Side-chain swaps in an antibody Fv against an actinomycete carrier domain-containing protein

The target, a carrier domain-containing protein from Actinomycetes: MSSDVTHTPVGAVTGGIAGEVTLADVLDVVGTILGIEDRVGTFDAATPLFGTLPELDSLAVLELLTALEDRFGITVEDDEVTGGLLETAGTLHEFVRARTR

The starting Fv (heavy chain H: and light chain L:, each numbered sequentially; target residues carry no prefix): VH: QVELVQSGAEVKKPGESLKISCKGSGYESKLKWPGWVRQAPGKGLEWMGIIEPALDLQRYSPSFQGQVTISADKSISTAYLQWSSLKASDTAMYYCARHVLTKKGLFIDYWGQGTLVTVSS VL: DIALTQPASVSGSPGQSITISCTGTSSNIGGGNGVSWYQQHPGKAPKLMIYEDSKRPSGVSNRFSGSKSGNTASLTISGLQAEDEADYYCSSLDRSLRALVFGGGTKLTVL

Predicted starting complex, target first:
Amino acid sequence: MSSDVTHTPVGAVTGGIAGEVTLADVLDVVGTILGIEDRVGTFDAATPLFGTLPELDSLAVLELLTALEDRFGITVEDDEVTGGLLETAGTLHEFVRARTR
Amino acid sequence: QVELVQSGAEVKKPGESLKISCKGSGYESKLKWPGWVRQAPGKGLEWMGIIEPALDLQRYSPSFQGQVTISADKSISTAYLQWSSLKASDTAMYYCARHVLTKKGLFIDYWGQGTLVTVSS
Amino acid sequence: DIALTQPASVSGSPGQSITISCTGTSSNIGGGNGVSWYQQHPGKAPKLMIYEDSKRPSGVSNRFSGSKSGNTASLTISGLQAEDEADYYCSSLDRSLRALVFGGGTKLTVL
């Protein structure tokens, strides 16, 4: 069987197991914390965060990481806070997803 | 035990530059989110700002934006507060502060011993 | 530029209870931002006594308690002791300023 023609829409291409954290779930938190709810709908996994969003100052980073911990039940260690973590919406999503189980 | 150790007291003249430091030690792989609080003689506490050292990102109180520079060297667990040109009104005690944010709010869990800066002609 | 209001001083006798008020606005305390309280003895750095309105850090006596209602937080010290004589500051994040703000401080005298 070479294909599943009833495959979910493109937005669900990374759709994993039911209950798994999606990019959209993480972007909801980003939008709320940075006050850019009307802009995050245009973001994808490649969208840059650190260095391109003026809203992302030190307080915003602290608030964002705390909100992600609370929303997804994860813990972010100090040595995990890097430019790589916040490089793109996708890198942030993968960080959160890897720690949710 | 977390300890924040600040550089020694300074006596300066108006117009001079100054950089004071705060080194974290103890349990500490984590001088996490250092910041600075000012206390003028006989006065209250004034929040100056906070830095994320790994990203070199700051947030300053509006009252101090453009007046000071907060920086850090994470490799030696040290934060800095710097003036390019001191004024007599900069005379104060300066506290290094480690910040914690929870879903309830922001607070300071550890304070340095203070660095007294005296600026007079 | 101080967003939080505290009485300038309060006093009590040994063994009594006292309460220090801290009143803010909807952009800080009234907006659900947690209140912290700091004790400062003369010539010393501040010390955290209460965070998240009512939580005590390890090593802080249960004689210290905090509460919050609307725009106002309170620090209560029961069983007052001479060593409690100090300045007390409240603090909360202000969402409009995007800055931590302090009260003006309250000098507690133990008579």

All structures and all changes in binding described here are computed predictions, and none has been checked by experiment.

1. The first variant is H:p.Trp33Tyr/H:p.Leu57Tyr. H:Trp33 rests against the target's helical Ser58, Val61 and Leu62, and H:Leu57 against Phe50, Asp57 and Ser58. It ranks lower than the start, which remains the working design. No reliable pose emerges, so contacts cannot explain the loss.

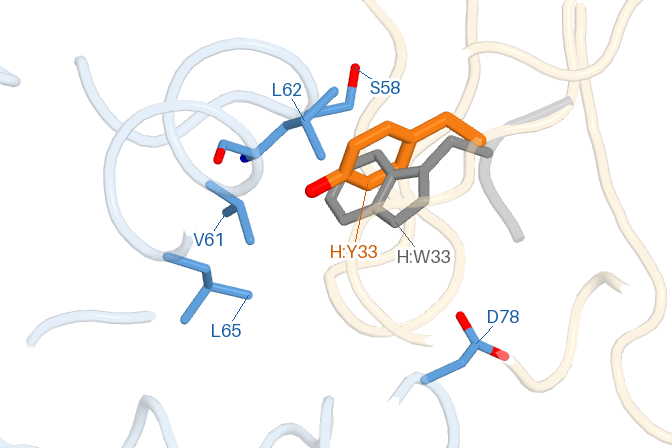
H:p.Trp33Tyr overlaid on the earlier pose near Ser58, Val61 and Leu62, with the old side chain gray, the new one orange and target residues blue. Here and below, any dashes link polar atoms that lie close in one sampled model; only those that persist from model to model count as bonds in the text.

2. H:p.Leu101Ile/L:p.Arg98Gly changes both CDR3 loops. H:Leu101 contacts Leu62, Glu63 and Thr66, while L:Arg98 forms a salt bridge with Asp57 and leans on Leu59. Predicted affinity falls sharply. The pose is uncertain, but glycine cannot replace arginine's charge or reach, which may contribute.

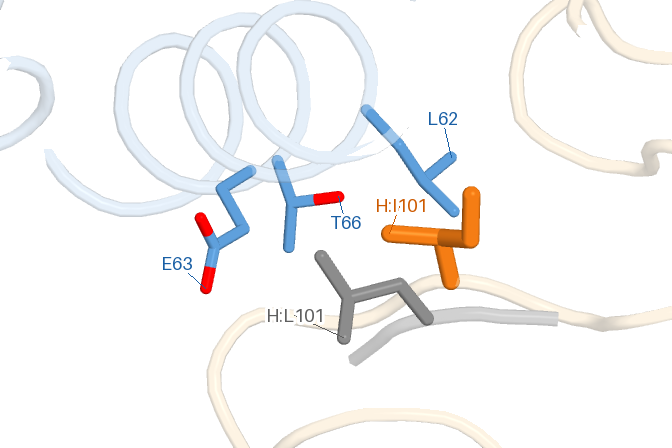
H:p.Leu101Ile overlaid on the earlier pose beside Leu62, Glu63 and Thr66.

3. H:p.Trp33Gln/H:p.Thr102Ile/L:p.Arg95Lys replaces the tryptophan on Ser58, Val61 and Leu62, a threonine grazing Thr66, and an arginine paired with Glu63. The variant ranks higher and becomes the working design. The pose shifts: H:Gln33 keeps only Leu62, H:Ile102 still grazes Thr66, L:Lys95 has no stable partner, and H:Ala54 gains contact with Val81. A smaller residue at H:33 may let the Fv settle better, though no swap is tested alone.

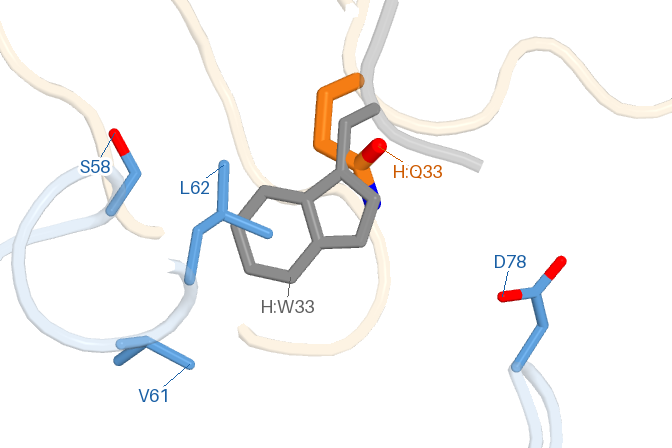
H:p.Trp33Gln with Ser58, Val61, Leu62 and Asp78.

4. In H:p.Lys32Arg/L:p.Lys95Tyr/L:p.Arg98Lys, the outgoing H:Lys32 pairs with Asp78, L:Lys95 has no lasting contact, and L:Arg98 holds Asp57 and Leu59. The result is a large predicted loss. With no dependable pose the cause is unclear, but conserving the charges at H:32 and L:98 is not enough in this combination.

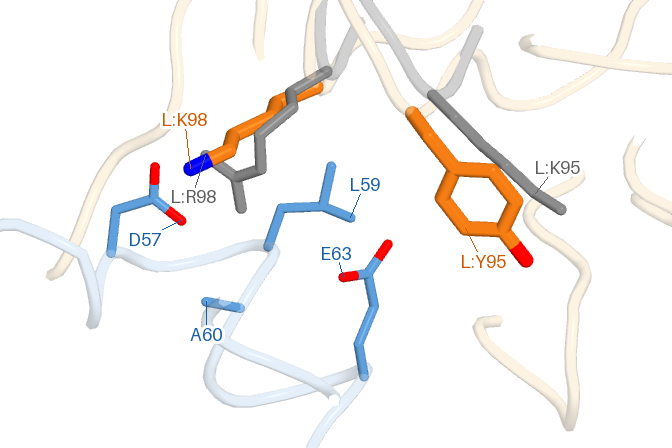
L:p.Lys95Tyr/L:p.Arg98Lys near Asp57, Leu59 and Glu63.

5. Next is H:p.Leu57Ile/H:p.Arg59Gly/H:p.Ile102Leu. H:Leu57 covers Phe50, Asp57 and Ser58, and H:Ile102 skims Thr66. H:Arg59 lies against Asp57 and Leu59, with a salt bridge to Asp57 and a backbone hydrogen bond to Ser58. The variant ranks far lower. Both isomer swaps keep their contacts, but H:Gly59 retains only the backbone bond, and H:Ile50 and H:Glu52 lose their hold on Ser58. Removing the arginine side chain is the likeliest cost.

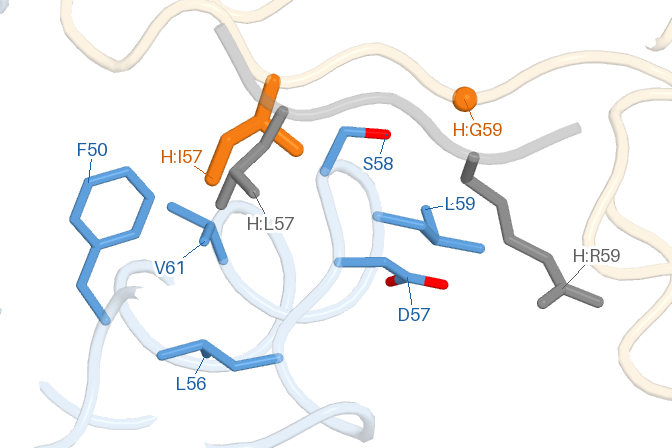
H:p.Leu57Ile/H:p.Arg59Gly with Phe50, Asp57, Ser58 and Leu59.

6. H:p.Gln33His/H:p.Ile102Thr swaps the glutamine on Leu62 and restores threonine where isoleucine brushes Thr66. Predicted affinity rises, and both swaps enter the working design. The contacts stay the same and do not explain the gain. Histidine's compact ring may suit Leu62, or threonine may suit a position that is barely engaged.

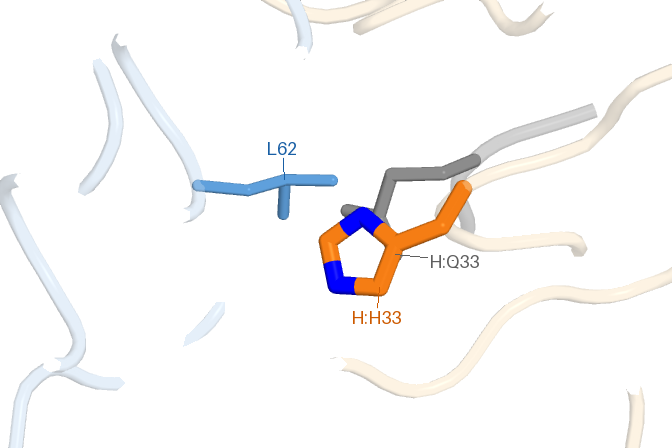
H:p.Gln33His beside Leu62.

7. H:p.Glu52Gln/H:p.Arg59Lys/L:p.Leu93Thr alters the glutamate on Ser58 and Val81, the arginine spanning Asp57 to Leu59, and a leucine lightly touching Leu59 and Glu63. It underperforms in silico. H:Lys59 keeps the arginine's contacts, but H:Gln52 only grazes its partners, L:Thr93 has no steady contact, and H:Ile50 loses its backbone bond to Ser58. Loosening around Ser58 may outweigh the new contacts of H:Lys30 with Val81 and H:Leu106 with Leu59.

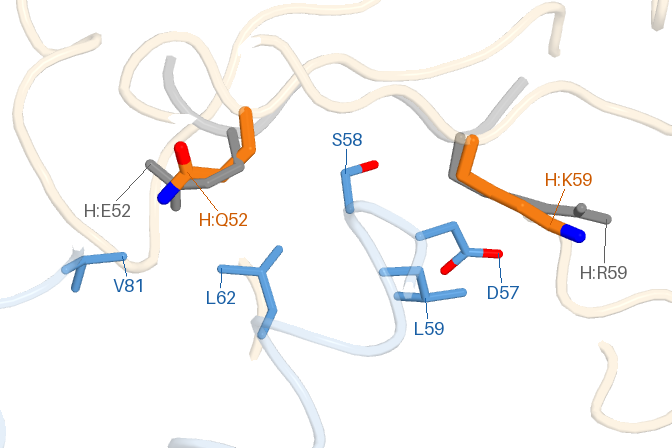
H:p.Glu52Gln/H:p.Arg59Lys with Asp57, Ser58, Leu59 and Val81.

8. H:p.Leu57His/H:p.Leu106Ile/L:p.Leu93Ile replaces three leucines. The first sits on Phe50, Asp57 and Ser58, the second skims Leu59, and the third skims Leu59 and Glu63. Predicted affinity is much lower. In a different pose, both isoleucines press against Leu59, while H:His57 only just reaches Leu56 and Asp57. The added packing probably cannot compensate for leaving Phe50.

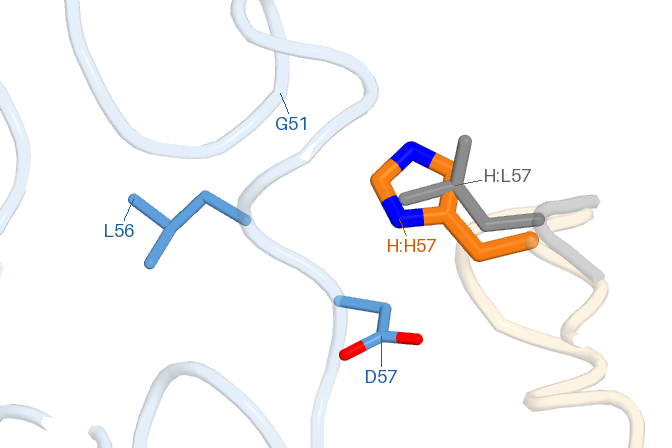
H:p.Leu57His near Gly51, Leu56 and Asp57, with the old binder overlaid on the new pose.

9. H:p.Thr102Arg/L:p.Arg98Lys changes the threonine at the edge of Thr66 and the arginine that now bridges both Asp57 and Glu63 while resting on Leu59. A large predicted loss follows. L:Lys98 makes neither salt bridge and scarcely touches Leu59, and H:Arg102 finds no stable partner, although L:Leu93 closes on Leu59. Arginine's broad guanidinium group at L:98 likely links the two acids in a way lysine cannot.

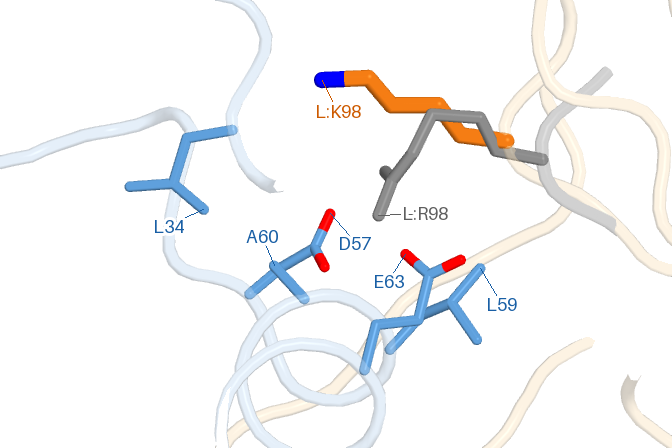
L:p.Arg98Lys with Asp57, Leu59 and Glu63.

10. H:p.Leu55Asp/H:p.Thr102Val/L:p.Arg98Pro replaces a leucine nestled against Phe50, Val61 and Thr82, the threonine near Thr66, and the arginine on Asp57, Leu59 and Glu63. The variant ranks far lower. The Fv docks differently, with H:Asp55 on Gly51, H:Val102 on Asp78 and L:Pro98 on Leu59. Offering a charge to a largely nonpolar patch and removing salt bridges are both plausible causes.

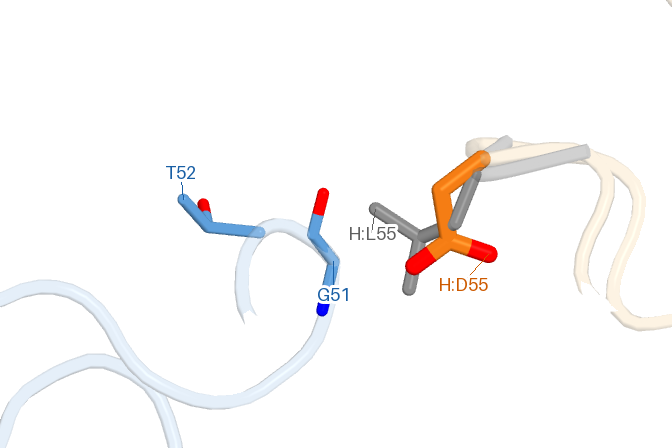
H:p.Leu55Asp near Gly51 and Thr52, with the old binder overlaid on the new pose.

11. H:p.Lys32Thr/H:p.Ile51Asn/H:p.Leu57Met changes the lysine paired with Asp78, an isoleucine grazing Ser58, and the leucine on Phe50, Asp57 and Ser58. Predicted affinity falls steeply. In the altered pose, H:Met57 lies on Pro54 and the other two have no steady contact. Losing anchors at both Asp78 and Phe50 may account for the result.

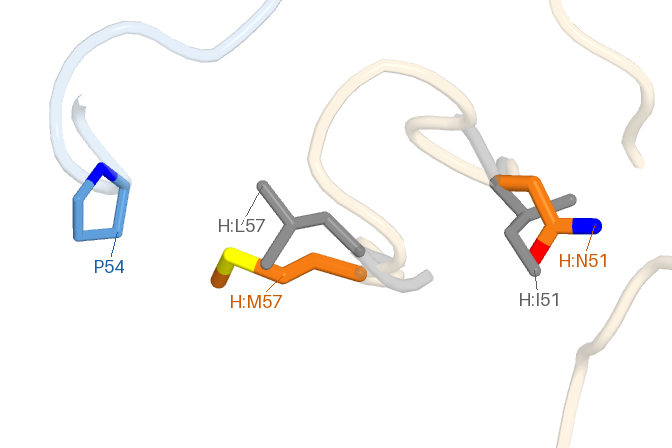
H:p.Ile51Asn/H:p.Leu57Met and Pro54, with the old binder overlaid on the new pose.

12. H:p.Leu55Ile is a single swap at the leucine touching Phe50, Val61 and Thr82. It underperforms by a wide margin in silico. Isoleucine reaches the same three residues, but H:Glu52 no longer packs against Ser58. That small difference hardly explains so large a loss; perhaps branching closer to the backbone strains the fit of CDR-H2.

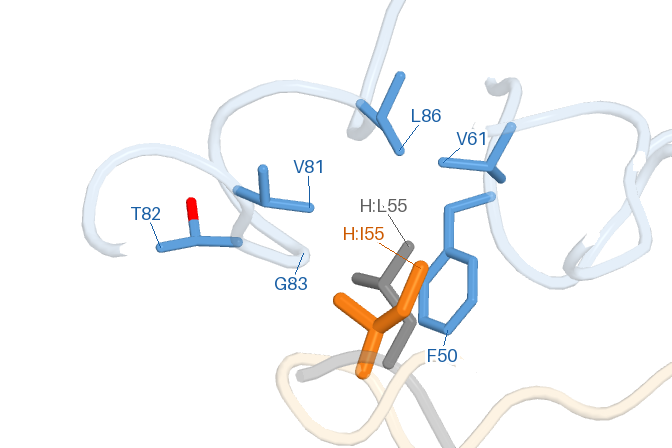
H:p.Leu55Ile among Phe50, Val61, Val81 and Thr82.

13. H:p.Leu101Glu changes only the leucine lying on Leu62 and Glu63. Predicted affinity is far lower. No trustworthy pose is available, but a carboxylate here would probably be repelled by Glu63 and make a poor partner for nonpolar Leu62.

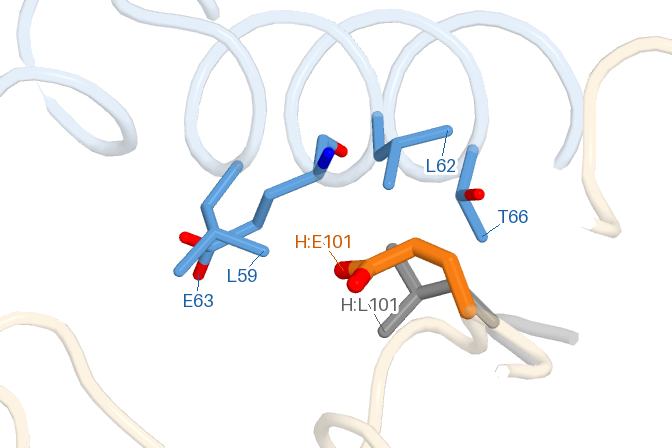
H:p.Leu101Glu with Leu59, Leu62, Glu63 and Thr66.

14. H:p.Lys32Tyr/H:p.Leu55Asn replaces the partner of Asp78 and the leucine on Phe50, Val61 and Thr82. This brings a large predicted loss. The pose changes, leaving H:Tyr32 without a stable contact, while H:Asn55 touches Gly51 and hydrogen-bonds to the backbone of Leu56. That bond seems a poor trade for a salt bridge and hydrophobic packing.

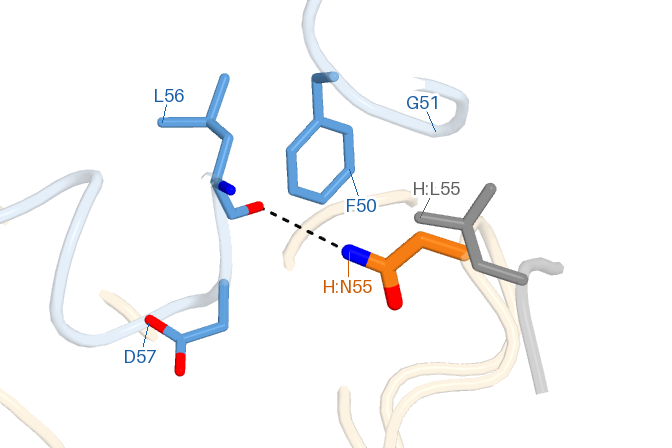
H:p.Leu55Asn near Phe50, Gly51 and Leu56, with the old binder overlaid on the new pose.

15. In H:p.Lys30His/H:p.Ile50Leu/H:p.Ile51Tyr, the outgoing H:Lys30 has no steady partner, H:Ile50 makes a backbone hydrogen bond to Ser58, and H:Ile51 brushes that serine. The variant ranks much lower. It sits differently, with H:His30 on Phe50 and the other two disengaged. The adjacent swaps may disturb the backbone that meets Ser58.

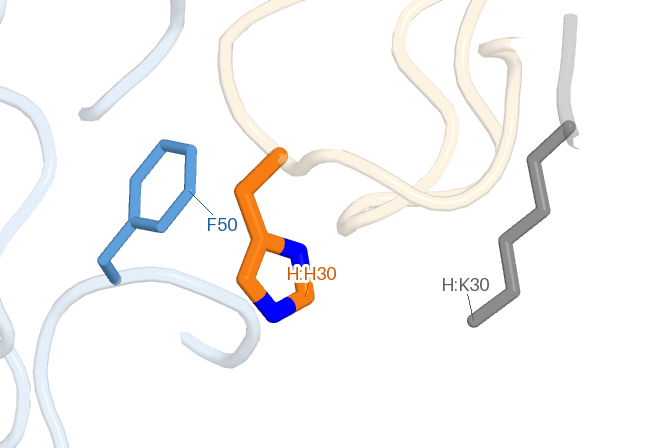
H:p.Lys30His beside Phe50, with the old binder overlaid on the new pose.

16. H:p.Leu101Met is another single swap of the leucine on Leu62 and Glu63. It outperforms the working design in silico and takes its place. Methionine keeps both contacts and adds Thr66, while L:Leu93 settles against Leu59. The longer, flexible, nonpolar chain probably follows the helix surface more closely, without the charge that glutamate brings.

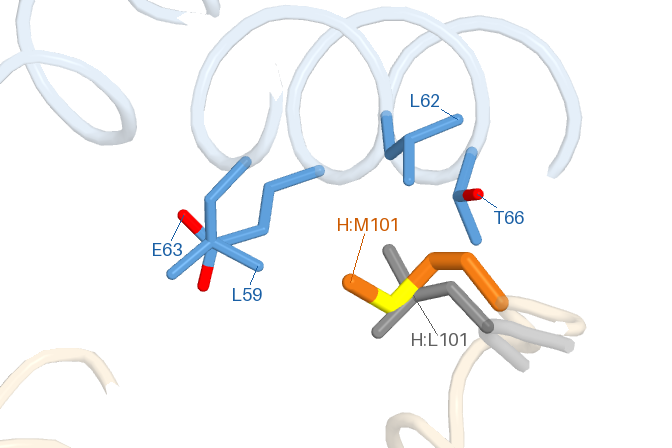
H:p.Leu101Met with Leu59, Leu62, Glu63 and Thr66.

17. H:p.Lys32Ser/H:p.Leu57Val shortens the lysine that touches and pairs with Asp78, and the leucine on Phe50, Asp57 and Ser58. Predicted affinity falls a long way. In a different pose, H:Ser32 has no lasting contact and H:Val57 merely skims Pro54 and Asp57. Both may be too short for the original contacts, and serine also lacks the charge.

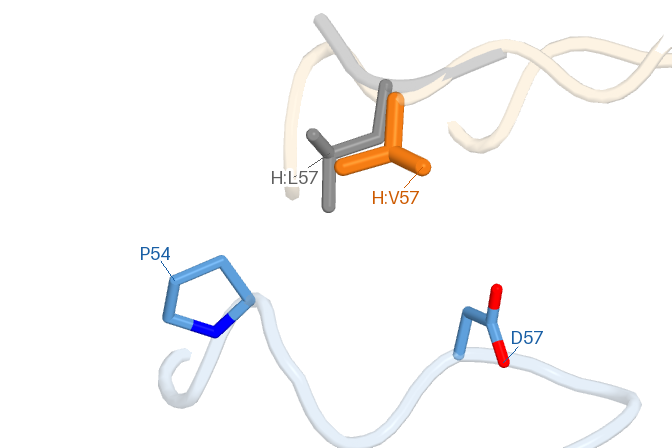
H:p.Leu57Val near Pro54 and Asp57, with the old binder overlaid on the new pose.

18. H:p.Lys32Arg/H:p.Leu55Phe/H:p.Arg59Gln changes the lysine on Asp78, the leucine now touching Phe50, Val61, Val81 and Thr82, and the arginine spanning Asp57 to Leu59. It ranks far lower. H:Arg32 holds Asp78, and H:Phe55 adds Gly83 and Leu86. H:Gln59 keeps Ser58 and Leu59 but loses Asp57, while the H:Ile50 bond to Ser58 and the L:Leu93 packing against Leu59 disappear. The missing salt bridge, crowding by the ring, or both could be responsible.

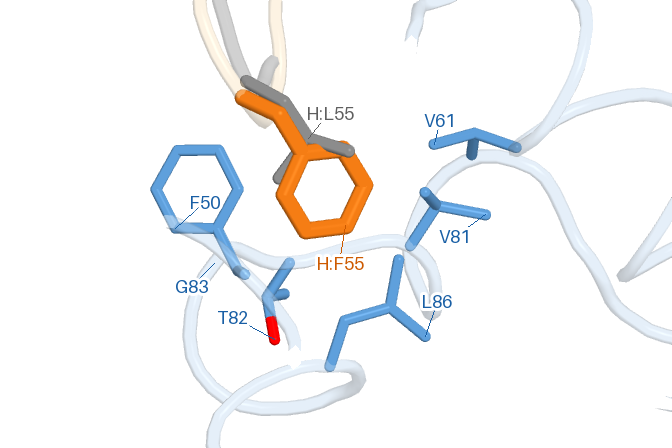
H:p.Leu55Phe among Phe50, Val61, Val81, Thr82, Gly83 and Leu86.

The best design overall is variant 16, which ranks far higher than the start and differs from it by H:p.Trp33His/H:p.Leu101Met/L:p.Arg95Lys. Its interface is modelled with confidence.

Its sequence: VH: QVELVQSGAEVKKPGESLKISCKGSGYESKLKHPGWVRQAPGKGLEWMGIIEPALDLQRYSPSFQGQVTISADKSISTAYLQWSSLKASDTAMYYCARHVMTKKGLFIDYWGQGTLVTVSS VL: DIALTQPASVSGSPGQSITISCTGTSSNIGGGNGVSWYQQHPGKAPKLMIYEDSKRPSGVSNRFSGSKSGNTASLTISGLQAEDEADYYCSSLDKSLRALVFGGGTKLTVL

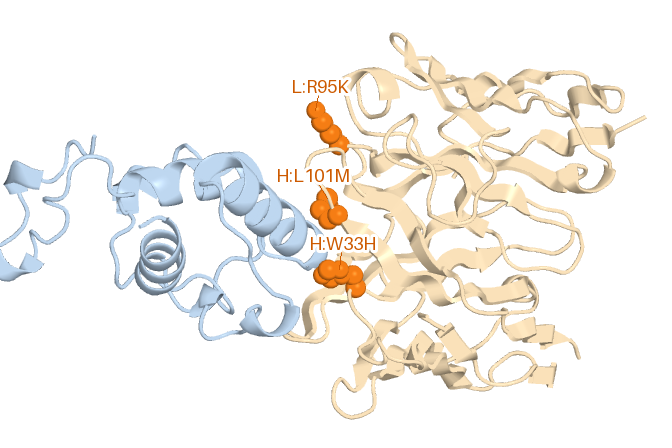
The final complex, with the target pale blue, the binder pale orange and side chains that differ from the start as orange spheres.

The predictions favor a binder that lays well-fitted side chains along the target helix beginning at Ser58 and on the neighboring loops. Methionine at H:101, covering Leu62, Glu63 and Thr66, is the only gain traced to a single swap. Leucine is preferred at H:55, against Phe50, Val61, Val81 and Thr82, where even isoleucine fares much worse. Evidence from combined swaps also supports leucine at H:57 on Phe50 and a compact histidine at H:33 on Leu62.

Around that core, the favored design meets the target's acids with positive charges: H:Lys32 at Asp78, H:Arg59 at Asp57, L:Arg98 at Asp57 and Glu63, and the never-varied H:Lys103 at Asp70. It also holds Ser58 through H:Glu52 packing and backbone hydrogen bonds involving H:Ile50 and H:Arg59. The predictions argue against an acid at H:101 and, less directly, against polar or bulkier residues at H:55, replacing either bridging arginine, or adding contacts at the expense of those around Asp57 and Ser58.